The surface this nanobody covers on PilT, the twitching motility protein of Salinisphaera, is a patch of helices and an adjoining loop, where hydrophobic side chains lie among charged ones.

Target sequence: MIIVDTNVIVAGLITHNPAAPTARLLDAVVSGQVRPLLSAALLDEYRAALLRPKIRKLHGLGEAQIDELLARIVHHAMWREPAASGSSAPDKGDNHLWDMLYAEPAATLVTGDLRLLDTPPFEARVVRVQDYDPDPH

Starting nanobody: EVQLVESGGGVVQPGGSLRLSCAASGSTFSEKYPAWYRQAPGKQRELVALIKPSGSTDSADSVKGRFTISRVNAKDTVYLQMNSLRPEDTALYYCYMLNIGTGRIEHYWGQGTLVTVSS

Computed backbone of the complex, before any changes:
């Protein structure tokens, strides 16, 4: 089970290198080859980040195209709404990711945020995209 | 205006069954993601089950095998069949609909229907 942080989705969409680990993970998640955990909070965060003017300039997609991309992700995702864990992430805006990890302890959070990588809650698996192995078999 | 109206809540003994209904007006459930959530007194709202346009479902582990979400698109109605009810299933049950529409993501909530499981 995998949780894909917003910065990974953004990086995967804006990169010019289709072989980049972020681009390959985004393609896998959109196609359903990888089925991520997703919540309302994370979905709303994806949309907000992808539609920031600076980010839109980089990927060149409109709102309708972004909403179609997100609909493909939701279609394949495993939907979860974790209870608040009482644990605080390094940034309060990421508390919902900690809540998800507490609700799904077997999940792996894939992120480019060094603060999350350095301070995982309990024994949670928090890794960079290049270190993620979706299925060793 | 989109409205979701739940019905079918009530009082039932442990081991009993109930079927909740959610009717949509101002929208349809076709190509959308209806779900049931619940909130017990003093607890946070939690997902019970969600159904996708494909018919595949996600359910909370606590209700798996006992509760079944379904829909009849021709009636714009979503159901939650609740079997083998337990006291811990006592909660206010909410209908929810996620729509990823053109130009926005939409979240709609019903007002809730109360389910009480007690002897």
């Amino acid at each position: 089970m995998i949780i894909v942080d917003t910065n990974v989705i953004v990086a995967g969409l804006i990169t010019h290198n289709p072989a980049a680990p972020t681009a390959r993970l985004l393609d896998a998640v959109v196609s359903g080859q990888v089925r991520p955990l997703l919540s309302a909070a994370l979905l709303d965060e994806y949309r907000a980040a992808l539609l920031r003017p600076k980010i839109r300039k980089l990927h060149g997609l409109g709102e309708a195209q972004i909403d179609e991309l997100l609909a493909r992700i939701v279609h394949h995702a495993m939907w979860r709404e974790p209870a608040a864990s009482g644990s605080s992430a390094p940034d309060k805006g990421d508390n919902h990711l900690w809540d998800m990890l507490y609700a799904e302890p077997a999940a792996t959070l894939v992120t480019g945020d060094l603060r999350l990588l350095d301070t995982p809650p309990f024994e949670a698996r928090v890794v960079r995209v290049q270190d993620y192995d979706p299925d060793p078999h | 205006e989109v409205q979701l109206v739940e019905s079918g809540g009530g009082v039932v003994q442990p081991g009993g069954s109930l079927r909740l209904s959610c009717a949509a007006s101002g929208s349809t459930f076709s190509e959308k993601y209806p779900a049931w959530y619940r909130q017990a007194p003093g607890k946070q709202r939690e997902l019970v089950a969600l159904i996708k346009p494909s018919g595949s479902t996600d359910s909370a582990d606590s209700v798996k095998g006992r509760f079944t979400i379904s829909r009849v698109n021709a009636k714009d109605t979503v159901y939650l069949q609740m079997n083998s009810l337990r006291p811990e299933d006592t909660a206010l049950y909410y209908c929810y609909m996620l729509n990823i529409g053109t130009g926005r993501i939409e979240h709609y909530w019903g007002q809730g229907t109360l389910v009480t499981v007690s002897s």

Residues are numbered sequentially along each chain, not by an antibody scheme. At the start, the binder's CDR3 loop meets target L43, D44, R47, D67, A71 and V74, and CDR1 also touches V74. CDR2 and the framework cover the target stretch from H75 to A84, including W79.

All structures and effects here come from a structural model: they are plausible predictions that no experiment has checked. Each step makes a few swaps in the best binder so far, the incumbent.

What happens with Y33->W + G103->Y?

Prediction: Computed binding goes down. Binder Y33 in CDR1 rests on target V74, while G103 in CDR3 makes backbone hydrogen bonds to target R47 and D67. Bigger rings may crowd these spots, but the model cannot place the variant reliably.

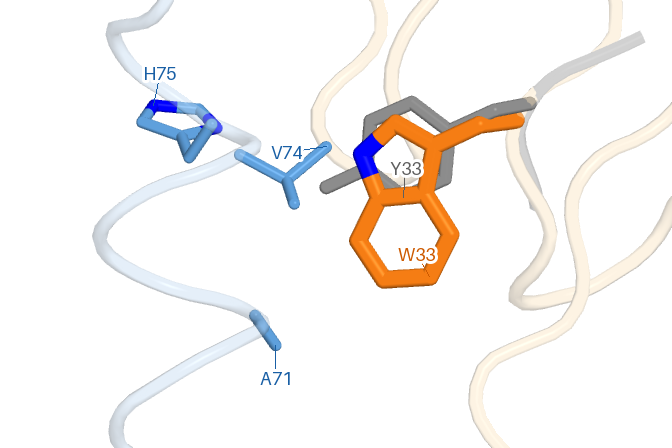
Y33->W, with the old side chain gray, the new one orange, and target A71, V74 and H75 blue. Dashes in these pictures mark polar contacts in a single prediction; the text counts only contacts that most of the models share.

How does D58->T + I100->T + G103->D + H107->F fare?

Prediction: The predicted effect is negative. In the incumbent, I100 lies against target A71 and V74, and H107 hydrogen-bonds to target D44. Threonine offers less hydrophobic surface, and phenylalanine's ring cannot make that bond. With the new geometry uncertain, any of the four swaps could be responsible.

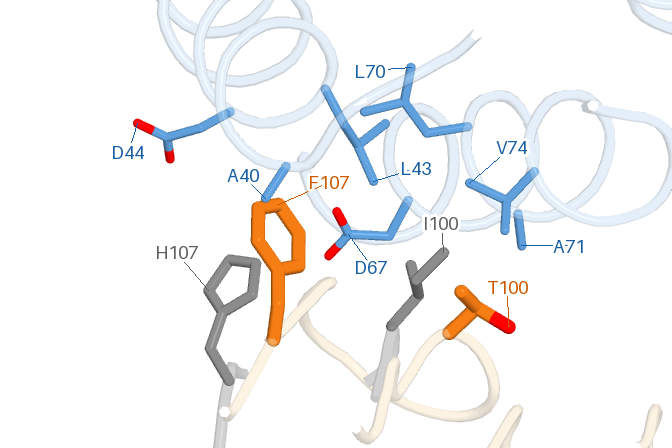
I100->T and H107->F, with target residues including D44, A71 and V74.

What about S54->W + T102->D?

Prediction: The pair is predicted to diminish binding. Binder S54 in CDR2 only grazes target H75, as T102 in CDR3 does target D67. No dependable complex emerges, though an aspartate beside D67 could be repelled by the matching charge.

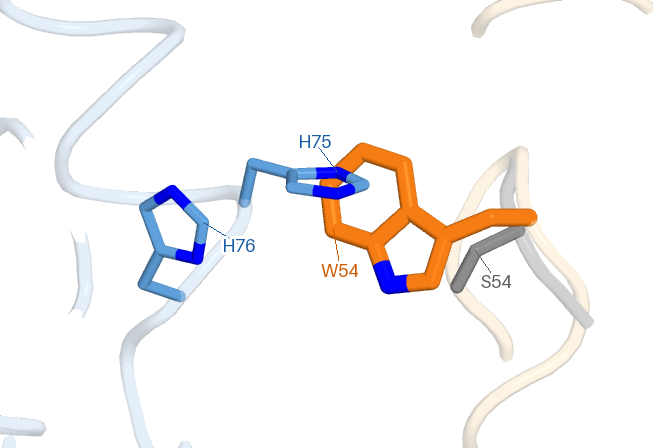
S54->W overlaid on the incumbent's pose, near target H75 and H76.

What does K52->N + I105->P do?

Prediction: Predicted affinity decreases. Binder K52 hydrogen-bonds to the backbone of target H75 and A77, and I105 leans on target L43 and R47. Asparagine may be too short and proline may distort CDR3, but the variant's placement is too doubtful to tell.

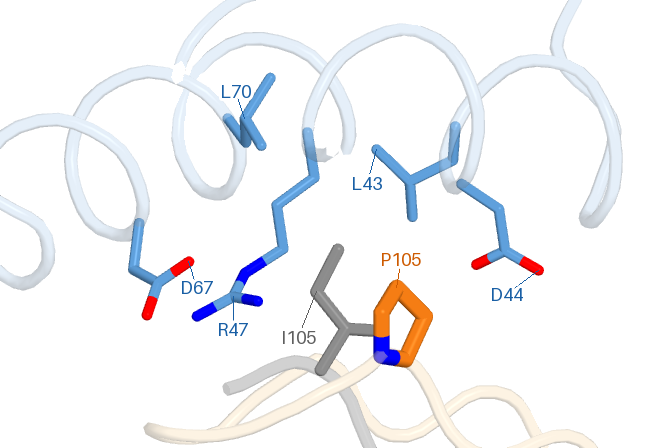
I105->P, with target residues including L43, R47 and D67.

How does the complex respond to L98->Q + G101->L?

Prediction: Computed binding drops. In CDR3, L98 sits against target L43 and W79, while G101 skims target D67. A polar glutamine plausibly suits that greasy site less well than leucine, although the model offers no trustworthy view of the new contacts.

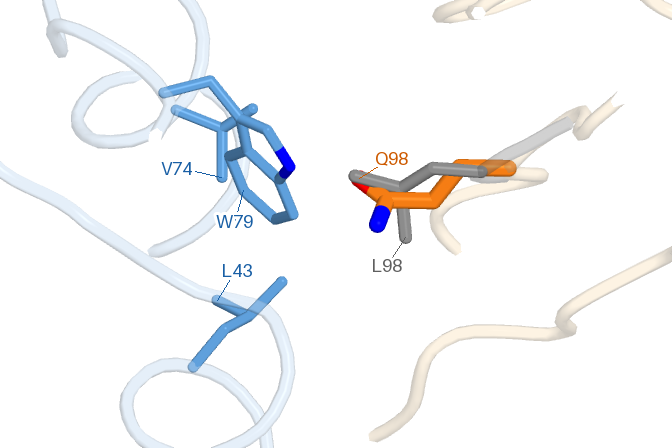
L98->Q overlaid on the incumbent's pose, with target L43, V74 and W79.

What comes of T102->G + I105->T?

Prediction: Predicted affinity increases, and this variant becomes the incumbent. Where binder I105 rested on target L43 and R47, threonine stays against R47 and hydrogen-bonds to both R47 and D67. A small hydroxyl seems well suited to this charged pair.

Meanwhile, binder position 102 gives up its faint contact, G103 loses its backbone bonds to target R47 and D67, and Y33 gains contact with target H75. Neither swap can be credited alone.

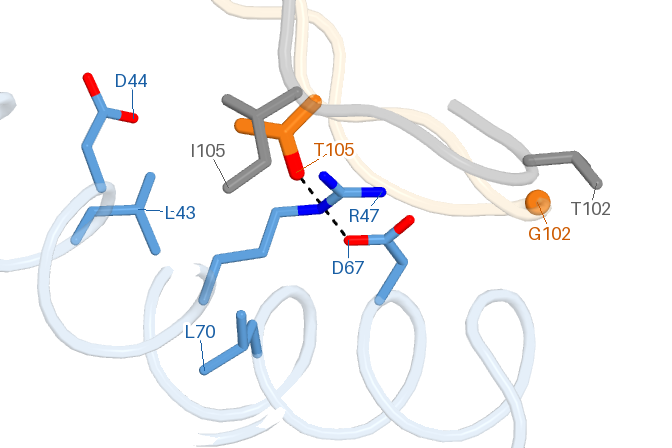
I105->T and T102->G, with target residues including L43, R47 and D67.

Where does D58->W + G103->S lead?

Prediction: The predicted effect is strongly negative. The incumbent's D58 in CDR2 touches target M78 and W79, hydrogen-bonds to the W79 backbone and forms a salt bridge with R80. Tryptophan replaces that charge with bulk, a possible reason why the model finds no convincing fit.

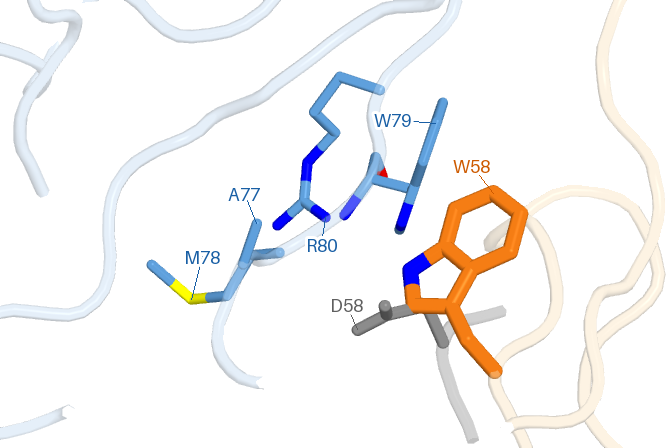
D58->W beside target A77, M78, W79 and R80.

And D58->R + G103->I, at the same positions?

Prediction: Computed binding falls steeply. Arginine would put a positive charge near target R80, and isoleucine adds a branched side chain where binder G103 brushes the target helices. Either could hurt, but the resulting arrangement is unresolved.

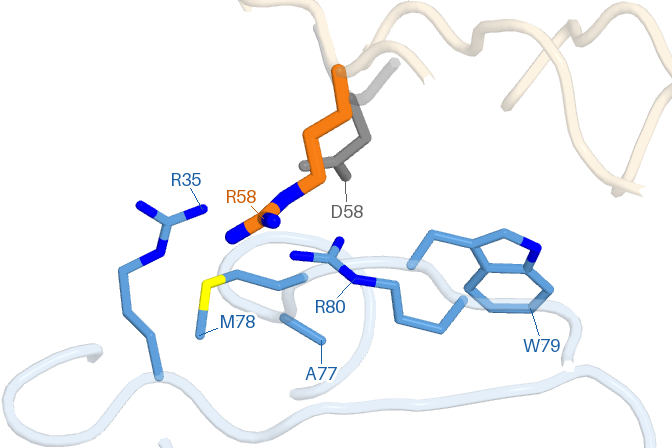
D58->R overlaid on the incumbent's pose, with target residues including R35, W79 and R80.

What is the effect of Y33->L + L50->V?

Prediction: Predicted affinity decreases sharply. Binder Y33 covers target V74 and H75, and L50 in CDR2 presses on target W79. Both replacements are hydrophobic but smaller, so they may leave gaps. The model does not settle on a complex that could confirm this.

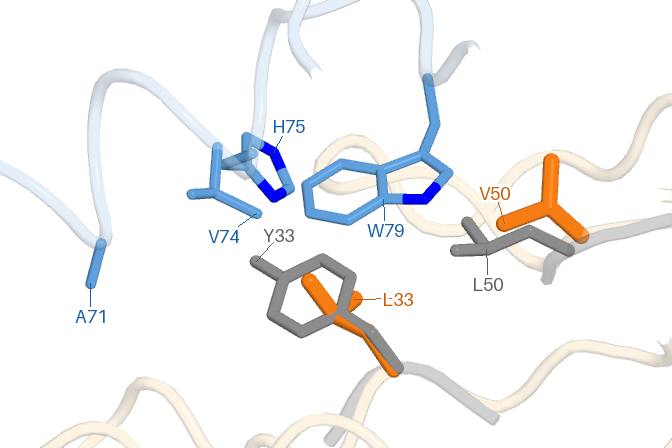
Y33->L and L50->V overlaid on the incumbent's pose, with target A71, V74, H75 and W79.

How does Y96->L + G101->L + G103->Q + H107->L turn out?

Prediction: These CDR3 swaps are predicted to diminish binding greatly. Binder Y96, G101 and G103 touch the target only lightly, but H107 makes a hydrogen bond to target D44 that a leucine side chain cannot. Losing two glycines might also reshape the loop, though the new contacts remain unclear.

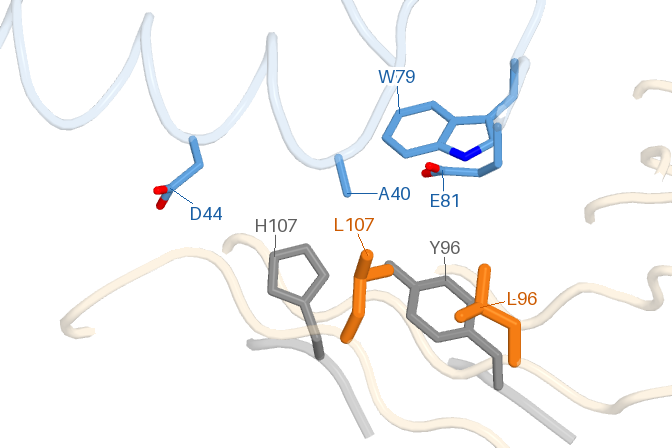
H107->L and Y96->L, with target A40, D44, W79 and E81.

What follows from E31->H + Y33->F + P53->D + S54->D?

Prediction: Computed binding goes up substantially, and all four swaps pass into the new incumbent. Binder E31 had no stable contact, whereas histidine hydrogen-bonds to target E68 and lies against E68 and A71. Replacing an acid with a hydrogen-bond donor makes sense beside a glutamate.

Binder F33 keeps target V74 but lets go of H75, which D54 now rests on and D53 grazes. Elsewhere, binder L98 gains contact with target V74, while R104 loses a backbone bond to target D67. Histidine is a tempting explanation, but this step does not isolate it.

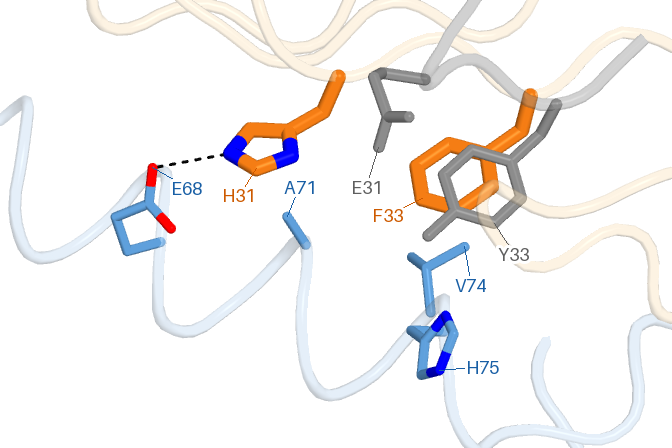
Y33->F and E31->H, with target E68, A71, V74 and H75.

What does H31->A + G101->R bring?

Prediction: The predicted effect is large and negative. Alanine cannot reproduce the hydrogen bond from binder H31 to target E68, and arginine needs far more room than G101 near target D67. Lacking a reliable structure, both remain candidate causes.

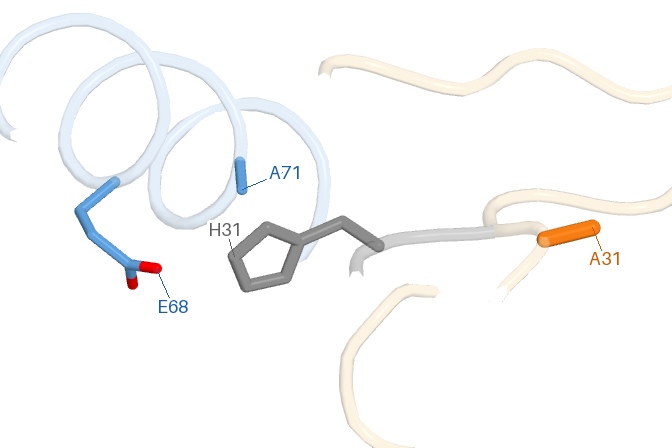
H31->A overlaid on the incumbent's pose, with target E68 and A71.

How about D58->R + R104->N?

Prediction: Predicted affinity decreases markedly. Binder R104 bonds to target R47 through its backbone, which asparagine could in principle preserve. D58 bonds to the backbone of target W79, with arginines nearby. Suspicion again falls on the charge reversal, but it has not been tested alone, and this variant's docking is uncertain.

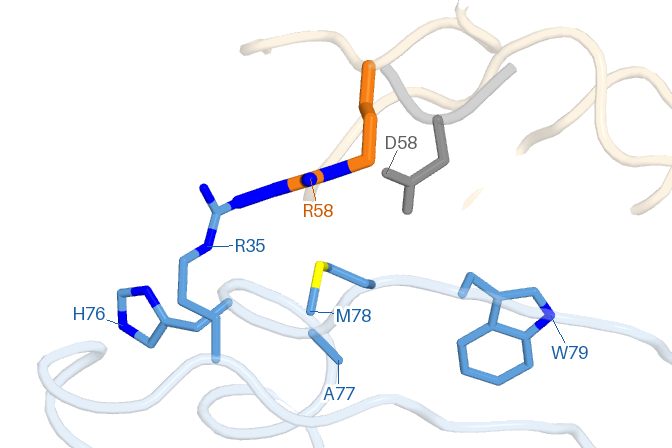
D58->R, with target residues including R35, M78 and W79.

What changes with L50->Y + Y96->W?

Prediction: Computed binding goes far down. Both new rings lie against target W79, which L50 already contacted and Y96 only skimmed, and Y50 adds a hydrogen bond to its backbone. However, binder D58 loses its own bond to that backbone and its contact with target M78, and K52 loses a bond to the backbone of target V74. The larger rings may gain their contacts at their neighbors' expense.

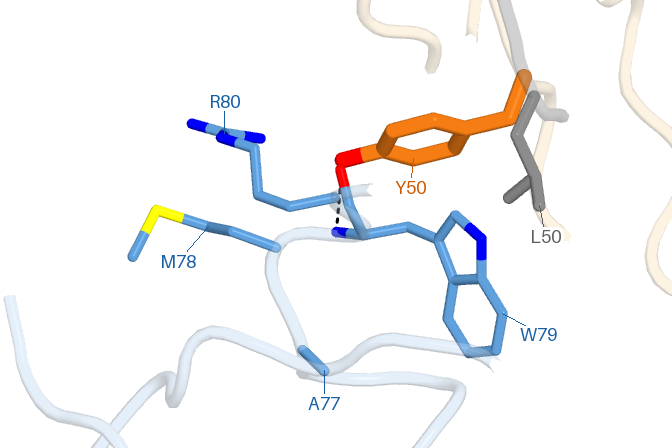
L50->Y beside target A77, M78, W79 and R80.

What results from D54->W + I100->M + G103->W + R104->W?

Prediction: This set is predicted to diminish binding severely. Binder I100 nestles against target D67, L70 and A71, and the backbone of G103 again bonds to target R47 and D67 in this incumbent. So close an approach may leave no room for tryptophan, though the model cannot position the variant with any assurance.

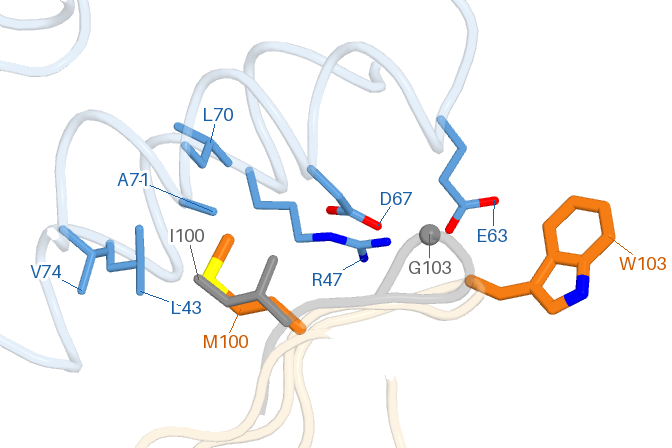
I100->M and G103->W, with target residues including R47, D67, L70 and A71.

How does H31->R + D54->S + G103->R + T105->I compare?

Prediction: Predicted affinity decreases by a wide margin. Binder R31 forms a salt bridge with target E68, but S54 loosens the contact with target H75. In CDR3, I105 lacks threonine's hydrogen bond to target R47, R104 loses its backbone bond to the same residue, and position 103 loses its bond to target D67. The thinner polar network may outweigh the new salt bridge.

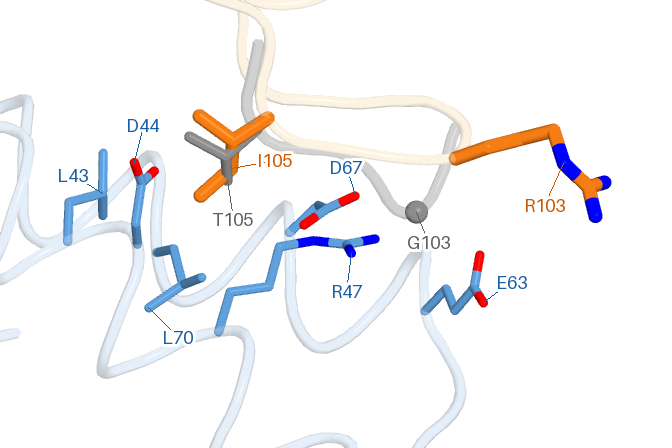
T105->I and G103->R, with target residues including L43, R47 and D67.

What happens with T57->V + E106->D?

Prediction: The pair is predicted to boost binding and is kept. Neither binder position, 57 in CDR2 or 106 in CDR3, holds a stable target contact before or after. Binder I100 gains contact with target V74, perhaps through a small loop adjustment, but the contacts do not really explain the improvement.

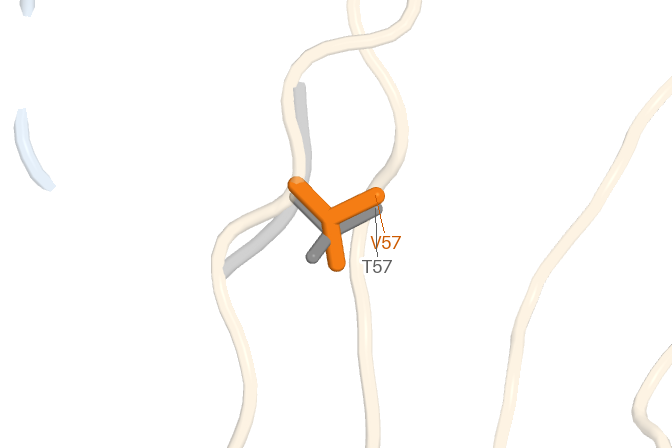
T57->V, with no target residue near enough to be drawn.

That incumbent is the best design overall, with predicted binding far above the start. It carries E31->H + Y33->F + P53->D + S54->D + T57->V + T102->G + I105->T + E106->D, and its interface is modelled with confidence.

Final sequence: EVQLVESGGGVVQPGGSLRLSCAASGSTFSHKFPAWYRQAPGKQRELVALIKDDGSVDSADSVKGRFTISRVNAKDTVYLQMNSLRPEDTALYYCYMLNIGGGRTDHYWGQGTLVTVSS

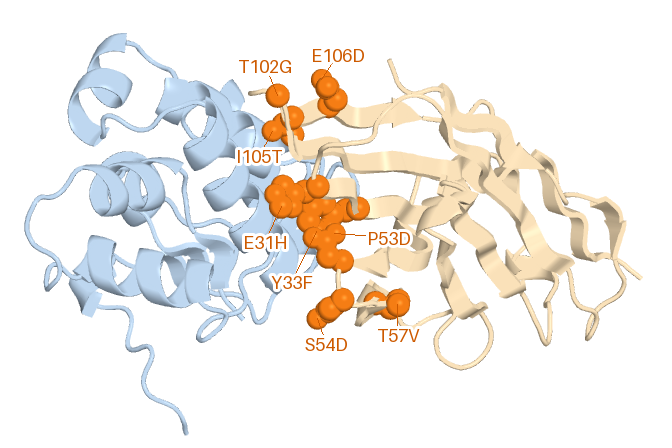
The whole final complex, with the target pale blue, the binder pale orange, and side chains that differ from the start as orange spheres.

What, then, does this target want? Because swaps always came in groups, single-position preferences are inferences. The predictions favor hydrophobic cover for target L43, V74 and W79, supplied by an aromatic ring at binder position 33, leucines at 47, 50 and 98, and isoleucine at 100. Framework Y37 and Q44 add hydrogen bonds to target W79 and A84.

Around that core, they favor polar partners: binder H31 for target E68, H107 for target D44, T105 for target R47, and K52 and D54 around target H75. Binder D58 bonds to the backbone of target W79 and, in the final model, pairs with target R35. Glycines at binder 102 and 103 appear to let the CDR3 backbone reach target D67 and R47.

The predictions argue against putting a side chain at binder 103, replacing the acid at 58, removing hydrogen-bonding groups at 31, 105 or 107, and either shrinking or enlarging L50. An added contact is a poor bargain if it displaces the ones around it.